Engineer: A tyrosine, with its broad ring and polar tip, sits amid the helices and loops of our site on FeoB, a bacterial Fe(2+) transporter.

The target sequence is MKPKITVALAGNPNSGKTTIFNNLTGARQHVGNYPGVTVERKEGVRLHGDLEIHIVDLPGTYSLTAYSAEELVARNFIIDEKPDVVVDIIDASKLERNLYLAVQLMELEVPLVLAFNMSDMAKARGYEFDIKKLSKFFGAPIVETIGHKGTGMNELLEAIASLCQEEGA

The starting minibinder is ELERLYREAAEELAATSDPDLRDILLELQGLLRVAAARMSGEARERYVSNLRGVFEYVVGMFRRR

Structure prediction before any mutation:
């Protein structure tokens, strides 16, 4: 019997979240709507080692202030459904803009992984990241990804698995 | 504390002409206003402390450019 966990993908619009979702789930996707609204809900399954990972692709948002239907759906999913891990997909070329959502996710006190997507483009633009400092600040592992190349997908899955295999919550 | 971070963001805002940094500082001030209006106690102090960490990191990034 394989352990099952739920992972929610969060991130700003255009962060590469859809590309990473597709890379993680492949053909095992289902599309529907969140209950009571016309906001699209994408779900998929990824097998990783002995772990069965159920991935929910949350609506892209810039914040969790619940001004829009998308923000409300994303916030309520995390609060009510309590996924085992939230992965925040961050466009590393716009890191400073993306960090405020990460702080708001951190305040929800859920297990968090940060995926610094498009990290090659960020470095080409002269951004230098102190990954260790940021990881310590957020209390979350940081994985560098290049979603359109599929780079970093295994490292992301391993980070998720590590958080779920730590004893306690 | 919240008021001090708000003032520091305002000082940086007055000192910069970089439109990206300006947008980020204005957003921070907005988040601080919401925190002042809707949060209190230890939760607010923790949230503001985390926002300060982001502020210092971001300002440092722009100064190293």
């Amino acid at each position: 019997m394989k352990p099952k966990i739920t992972v929610a993908l969060a991130g700003n619009p255009n962060s590469g979240k859809t590309t990473i979702f597709n890379n993680l789930t492949g053909a095992r996707q289902h599309v529907g709507n969140y209950p009571g609204v016309t906001v699209e809900r994408k779900e998929g399954v990824r097998l990783h080692g002995d772990l069965e990972i159920h991935i929910v692709d949350l609506p892209g948002t810039y914040s969790l202030t619940a001004y829009s239907a998308e923000e409300l759906v994303a916030r309520n999913f995390i609060i009510d459904e309590k996924p085992d891990v939230v992965v925040d997909i961050i466009d590393a070329s716009k890191l400073e803009r993306n960090l405020y959502l990460a702080v708001q996710l951190m305040e929800l006190e859920v297990p968090l992984v940060l995926a610094f997507n498009m990290s090659d483009m960020a470095k080409a633009r002269g951004y230098e990241f102190d990954i260790k400092k940021l990881s310590k600040f957020f209390g979350a592992p940081i994985v560098e990804t290049i979603g359109h190349k599929g780079t970093g997908m295994n490292e992301l899955l391993e980070a998720i698995a590590s958080l779920c295999q730590e004893e306690g919550a | 504390e919240l008021e001090r971070l708000y003032r520091e963001a305002a000082e940086e805002l007055a000192a910069t002409s970089d439109p990206d940094l300006r947008d980020i500082l204005l957003e921070l001030q907005g988040l601080l206003r919401v925190a002042a209006a809707r949060m209190s106690g230890e939760a607010r102090e923790r949230y503001v402390s985390n926002l300060r960490g982001v502020f210092e990191y971001v300002v440092g990034m722009f100064r190293r450019r």

How does the pair look?

Analyst: The starting design has no reliably placed position on the target. All structures and outcomes here are computed predictions, and none comes from a binding experiment.

Engineer: The first mutant is I24F, in the binder's second helix, where Ile24 has no dependable contacts to describe. What happens?

Analyst: It is predicted to stabilize the complex and becomes the best design so far. Phe24 lies against the target's Glu96 and Tyr100, with a backbone hydrogen bond to Tyr100. The flat ring probably offers a wider packing surface than isoleucine does.

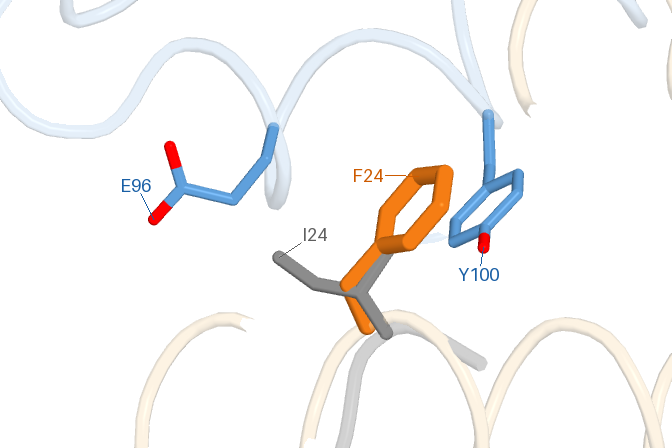
I24F beside target Glu96 and Tyr100, with the old side chain gray, the new one orange and target residues blue. Here and below, any dashes link polar atoms that lie close in one sampled model; the text counts only contacts that most of the models share.

Engineer: What about V54Q+M61N, in the third helix? Val54 packs against the target's Leu99, Val103 and Phe137, while Met61 grazes Leu95, Glu96 and Phe129.

Analyst: The pair is predicted to destabilize the complex severely, leaving no trustworthy pose. Both mutations put polar amides against largely greasy surface, where they probably lack hydrogen-bond partners. Their separate shares are unknown.

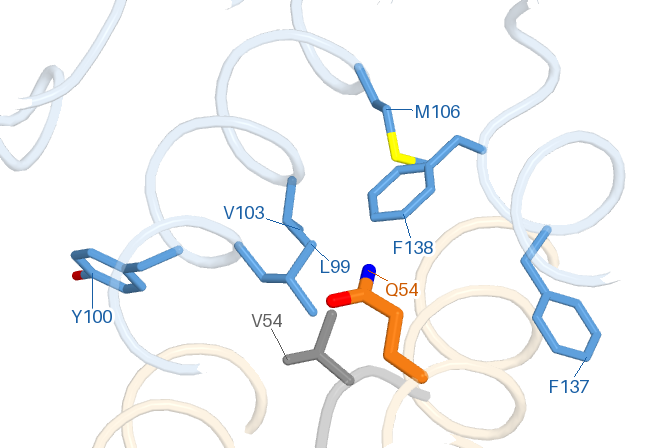
V54Q among target Leu99, Val103, Met106 and Phe137.

Engineer: Then F24W+Y57V. Phe24 has its contacts with Glu96 and Tyr100. The binder's Tyr57 hydrogen-bonds to the backbone of target Asp130 and rests on Lys133 and Leu134.

Analyst: Again a large destabilization is predicted, and the binder's placement becomes uncertain. Valine has neither tyrosine's reach nor its hydroxyl, and tryptophan may be too bulky at position 24. Either could be responsible.

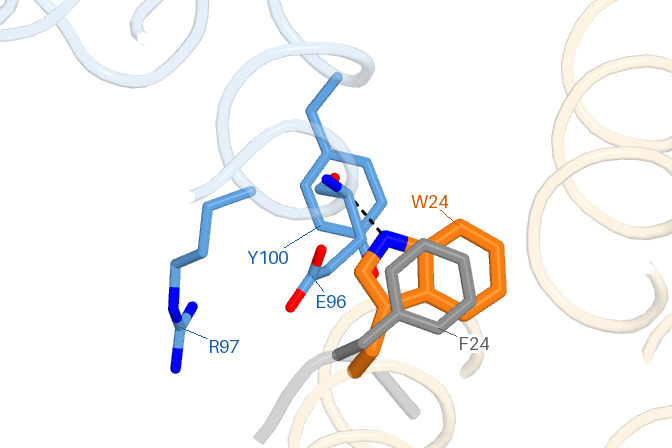
F24W near target Glu96, Arg97 and Tyr100.

Engineer: E27Q+Y57R changes that same tyrosine, along with the binder's Glu27, which leans on target Tyr100. How does it fare?

Analyst: It is predicted to destabilize the complex, and no dependable pose emerges. Arginine would put a positive charge near the target's Lys133 and, like valine, gives up the ring. That suggests tyrosine suits this spot, though the lost charge at position 27 may also matter.

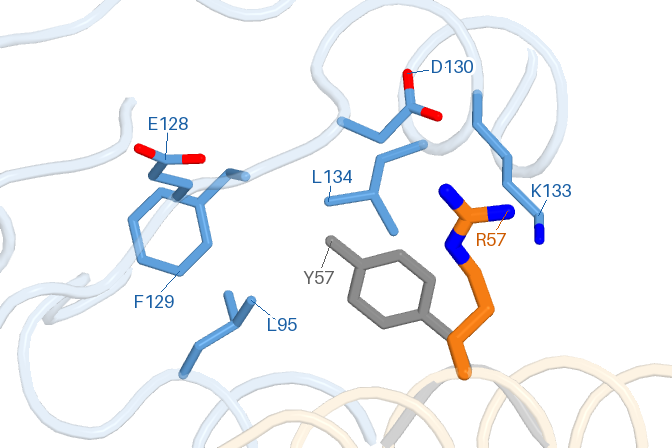
Y57R laid onto the earlier design's pose, near target Asp130, Lys133 and Leu134.

Engineer: And F24Q+L31V? The binder's Phe24 and Leu31 both touch target Tyr100, and Phe24 also covers Glu96.

Analyst: The prediction is a less stable complex. Gln24 packs on Glu96 and hydrogen-bonds to its backbone, but leaves Tyr100. Val31 still touches Tyr100, and the binder's Met61 settles on Phe129, while its Leu28 loses a backbone hydrogen bond to Tyr100. Weaker coverage of that tyrosine is a plausible cause.

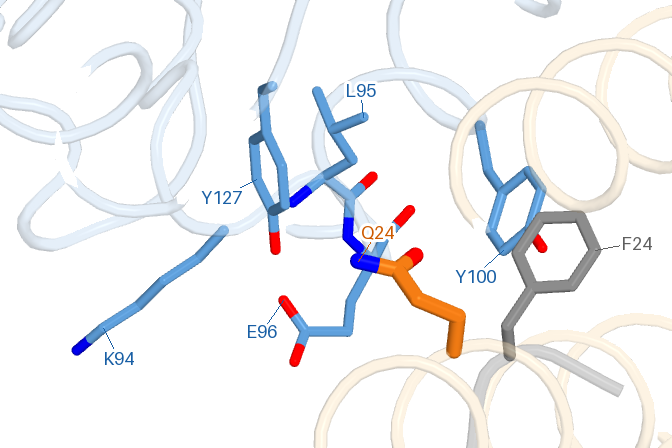
F24Q with target Leu95, Glu96 and Tyr100.

Engineer: Next is R38L+F62L. The binder's Arg38 lies against Tyr67 in a target loop, and its Phe62 against Glu96.

Analyst: This mutant is predicted to destabilize the complex greatly, with no clear docking position. Leucine lacks arginine's length and polar end, which may matter beside a loop, but the pair doesn't separate that from the loss of the phenylalanine ring.

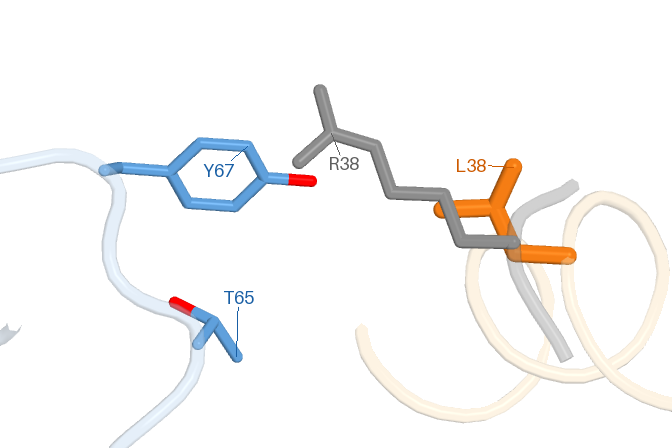
R38L beside target Thr65 and Tyr67.

Engineer: What does L31Q+G53V do? Leu31 sits on target Tyr100, and Gly53, in the third helix, hardly reaches Phe137.

Analyst: It is predicted to stabilize the complex greatly, making it the best design so far. Gln31 keeps the Tyr100 packing and adds a hydrogen bond to target Gln104. Val53 packs on Phe137, as does the binder's Asn50, and Met61 meets Phe129, although Tyr57 leaves Lys133. Plausibly the amide finds a polar partner while valine fills space that glycine leaves empty. Neither earns the credit alone.

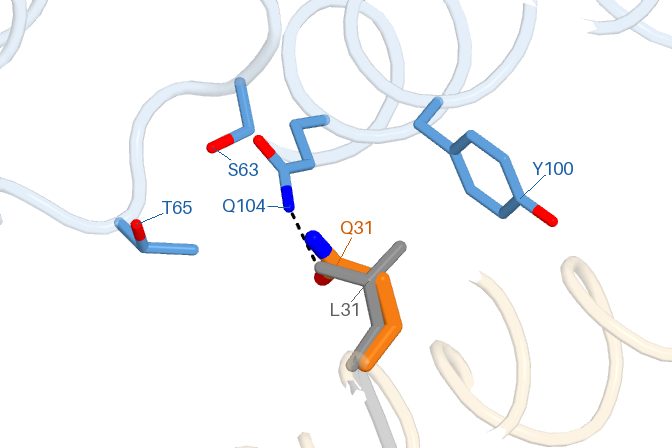
L31Q among target Ser63, Thr65, Tyr100 and Gln104.

Engineer: Building on that, L26R+G30W alters second-helix residues with no lasting target contact. What comes of it?

Analyst: A more stable complex is predicted, so both mutations carry forward. Trp30 lies on the target loop at Thr65 and Ala66. The binder's Gln31 now packs on Thr65 and hydrogen-bonds to it, and Val34 touches it too. The large ring seems to extend the interface onto this loop. Arg26 stays out of contact, though an indirect contribution is possible.

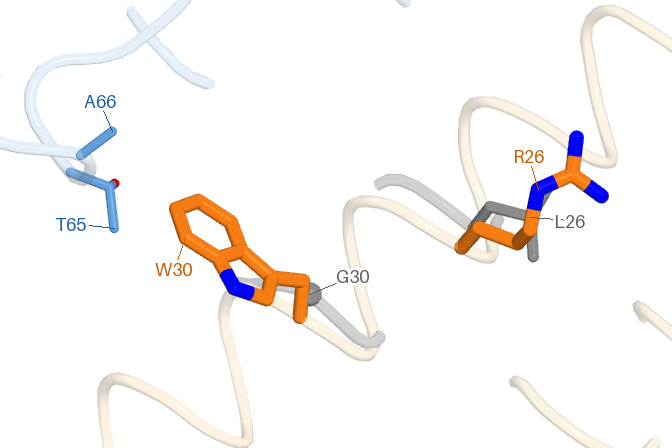
G30W and L26R, with target Thr65 and Ala66.

Engineer: Now Q31T alone. Gln31 hydrogen-bonds to the target's Thr65 and Gln104, and packs on Thr65 and Tyr100.

Analyst: That single mutation is predicted to destabilize the complex sharply. Thr31 retains only the Tyr100 packing, and the binder's Val34 comes off Thr65. Threonine is polar but probably too short to bridge the target's helix and loop. Leucine and valine also touch only Tyr100 from here, so reach and hydrogen bonding both seem to count.

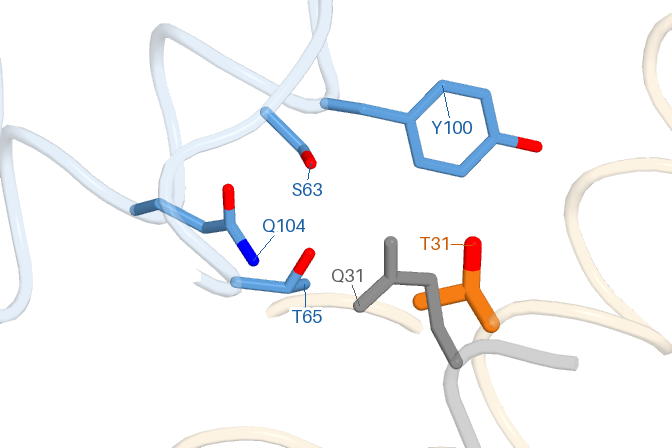
Q31T with target Thr65, Tyr100 and Gln104.

Engineer: How about F24K+L28M? Both old residues pack on target Tyr100 and make backbone hydrogen bonds with it, and Phe24 also touches Glu96.

Analyst: The predicted destabilization is large. Lys24 packs on Glu96 without forming a salt bridge, Met28 still touches Tyr100, and both backbone bonds vanish. The binder's Asp20 moves away from the like-charged Glu96, but Gln31 loses Thr65. As with glutamine at position 24, a flexible polar chain seems a poor substitute for the ring, though Met28 may share the blame.

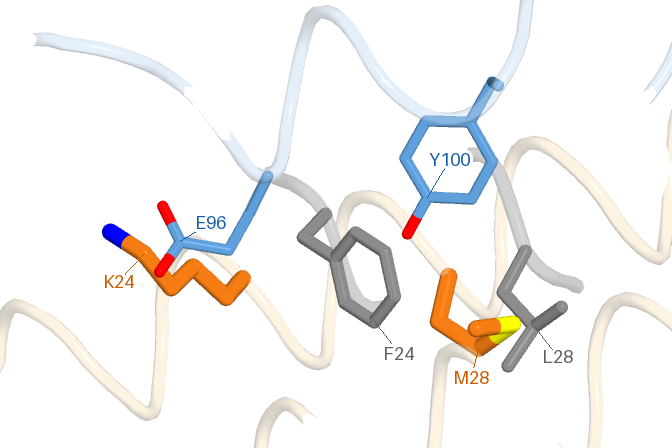
F24K and L28M next to target Glu96 and Tyr100.

Engineer: E27I+L51I replaces other neighbors of target Tyr100, one from the binder's second helix and one from its third. What is the result?

Analyst: It is predicted to destabilize the complex heavily. Both isoleucines still touch Tyr100, and the binder's Asp23 gains a salt bridge with target Arg97, but Gln31 loses its hold on Thr65 and Gln104. Side chains that branch near the backbone may shift the helices, although the local contacts don't explain the loss.

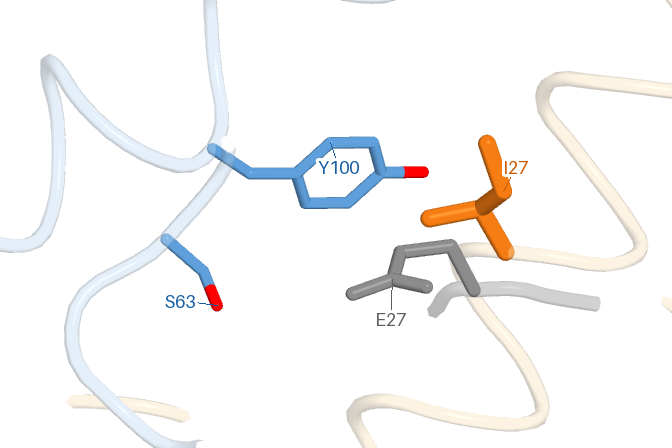
E27I near target Ser63 and Tyr100.

Engineer: Then D20S+F62L. The binder's Asp20 sits close to the similarly charged target Glu96, on which Phe62 packs.

Analyst: Predicted stability is essentially unchanged, and the best design so far stays. Ser20 only brushes Glu96, and Leu62 packs on Glu96 and Tyr127. The binder's Met61 gains Leu95, while Arg38 leaves Tyr67. Leucine looks tolerable at position 62, which points toward R38L in the earlier pair, though the background differs and serine could be masking a cost.

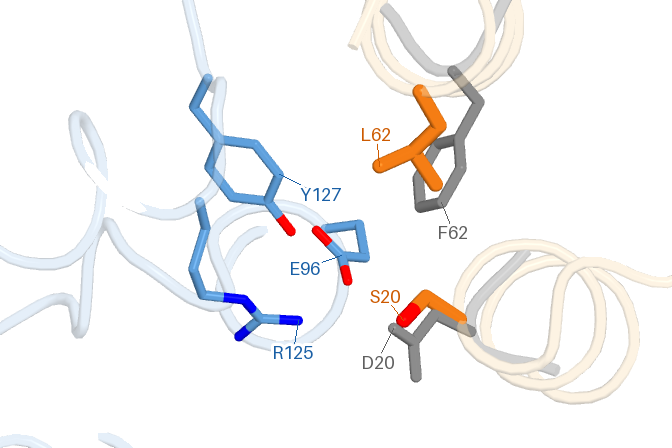
F62L and D20S with target Glu96, Arg125 and Tyr127.

Engineer: What about E27L+W30S? Glu27 rests on target Tyr100, and Trp30 on Thr65 and Ala66.

Analyst: The complex is predicted to be far less stable. Leu27 keeps the Tyr100 contact, but Ser30 makes no lasting contact, and the binder's Gln31 loses Thr65. Serine, like glycine, is probably too small to cover the loop. Every mutant replacing Glu27 also fares worse, but always with another mutation present, so its role stays uncertain.

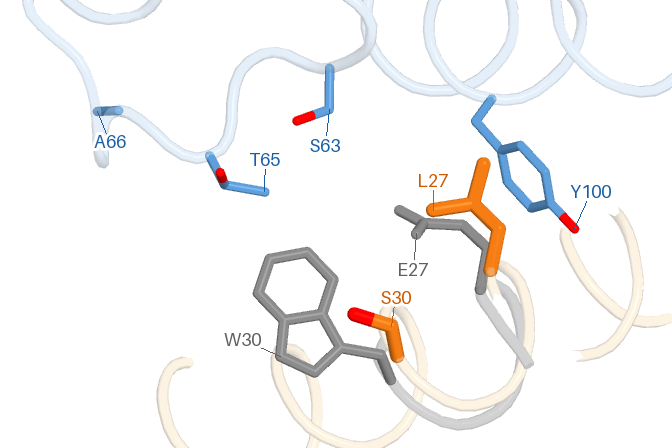
E27L and W30S with target Thr65, Ala66 and Tyr100.

Engineer: F62S comes on its own, replacing the ring that packs on target Glu96. What follows?

Analyst: It is predicted to destabilize the complex strongly. Ser62 has no steady contact. The binder's Met61 picks up Glu96 and Tyr57 regains Lys133, while Asp20 moves away from Glu96 and the distant Gln31 loses Thr65. Given that leucine can apparently serve, the position probably needs nonpolar bulk more than a ring.

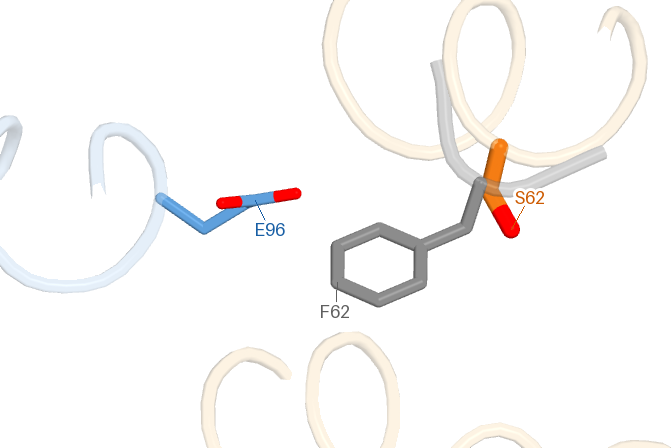
F62S beside target Glu96.

Engineer: And R46L+G60D, in the third helix? Arg46 forms a salt bridge with target Glu107, and Gly60 has no regular contact.

Analyst: The pair is predicted to stabilize the complex and becomes the best design so far. Leu46 packs on Glu107, Asp60 stays clear of the target, and the binder's Gln31 loses its bond to Gln104. The contacts don't readily explain the gain. An exposed salt bridge may be worth little in water, and replacing glycine may steady the helix.

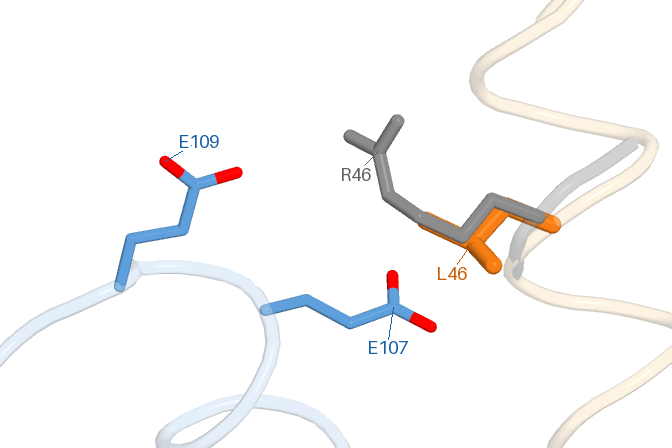
R46L near target Glu107 and Glu109.

Engineer: From there, D20E+L46V. Asp20 is near target Glu96 and now has a salt bridge with Arg125, while Leu46 packs on Glu107.

Analyst: A major destabilization is predicted, and the pose can no longer be trusted. Glutamate could bring its charge closer to Glu96. Valine is shorter than either leucine or arginine and less suited to a helix. Both explanations remain open.

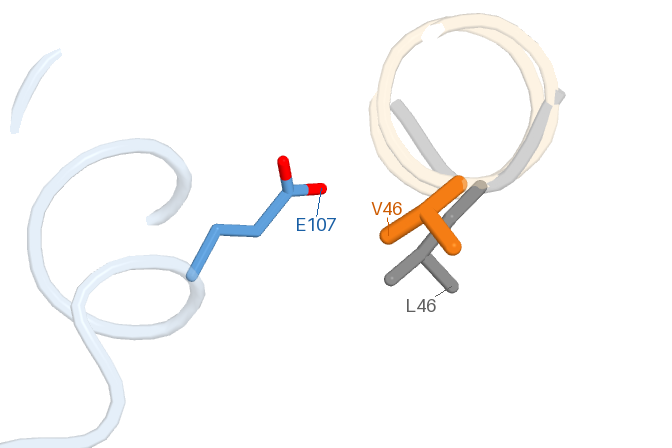
L46V laid onto the earlier design's pose, beside target Glu107.

Engineer: What does Y47L do? The binder's Tyr47 packs on target Val103, Gln104 and Glu107, and hydrogen-bonds to Gln104.

Analyst: By itself it is predicted to destabilize the complex greatly. Leu47 touches only Glu107. The binder's Arg38 gains a hydrogen bond to Tyr67, but Trp30 and Gln31 stop packing on Thr65. Tyrosine's long ring and hydroxyl probably both help it span this partly polar surface.

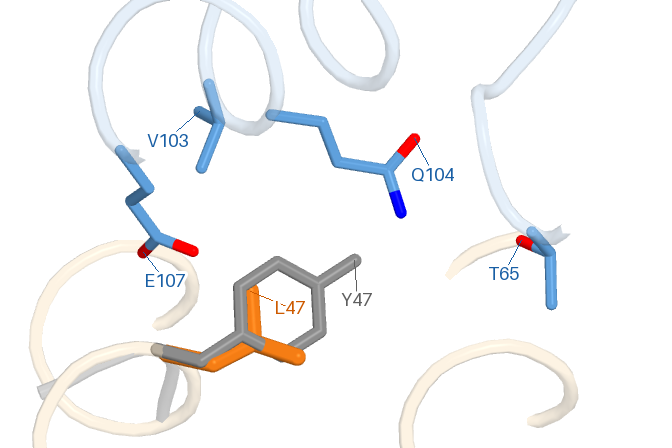
Y47L among target Val103, Gln104 and Glu107.

Engineer: Which design is best overall?

Analyst: The one carrying I24F+L26R+G30W+L31Q+R46L+G53V+G60D. It has a confidently modelled interface and is predicted to form a far more stable complex than the starting design.

Its sequence is ELERLYREAAEELAATSDPDLRDFLRELQWQLRVAAARMSGEARELYVSNLRVVFEYVVDMFRRR

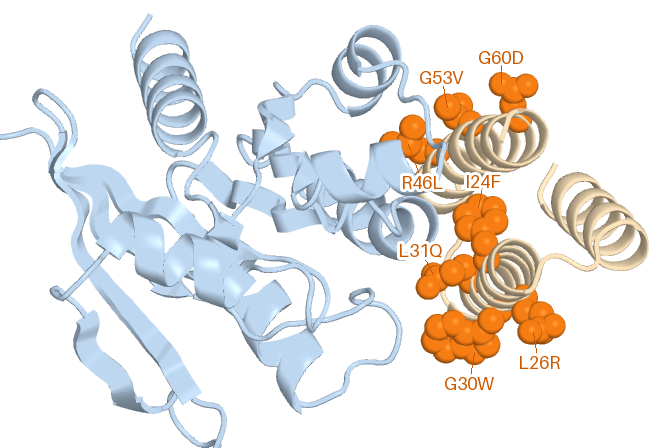
The final complex, with the target pale blue, the binder pale orange and side chains that differ from the start as orange spheres.

Engineer: So what does this target want from a binder?

Analyst: The predictions favor close packing around target Tyr100, supplied by the binder's Phe24, Glu27, Leu28, Gln31 and Leu51, with a phenyl ring at position 24. Toward the target's Thr65 loop, they favor a large ring at 30 and a long hydrogen-bonding side chain at 31, supported by Val34 and Arg38.

Along the third helix, they favor tyrosine at 47 for target Gln104, leucine at 46 against Glu107, and valines at 53 and 54 for the greasy patch around Phe137. Tyr57 reaches the target's Asp130 backbone, Met61 covers Tyr127 and Phe129, and position 62 needs nonpolar bulk against Glu96.

The clearest things to avoid, each seen in a single mutation, are shortening Gln31, replacing Tyr47 with leucine and shrinking position 62 to serine. Paired mutations also argue, less firmly, against polar side chains at 24, 54 and 61, a small residue at 30, and giving up Glu27, Arg38 or Tyr57.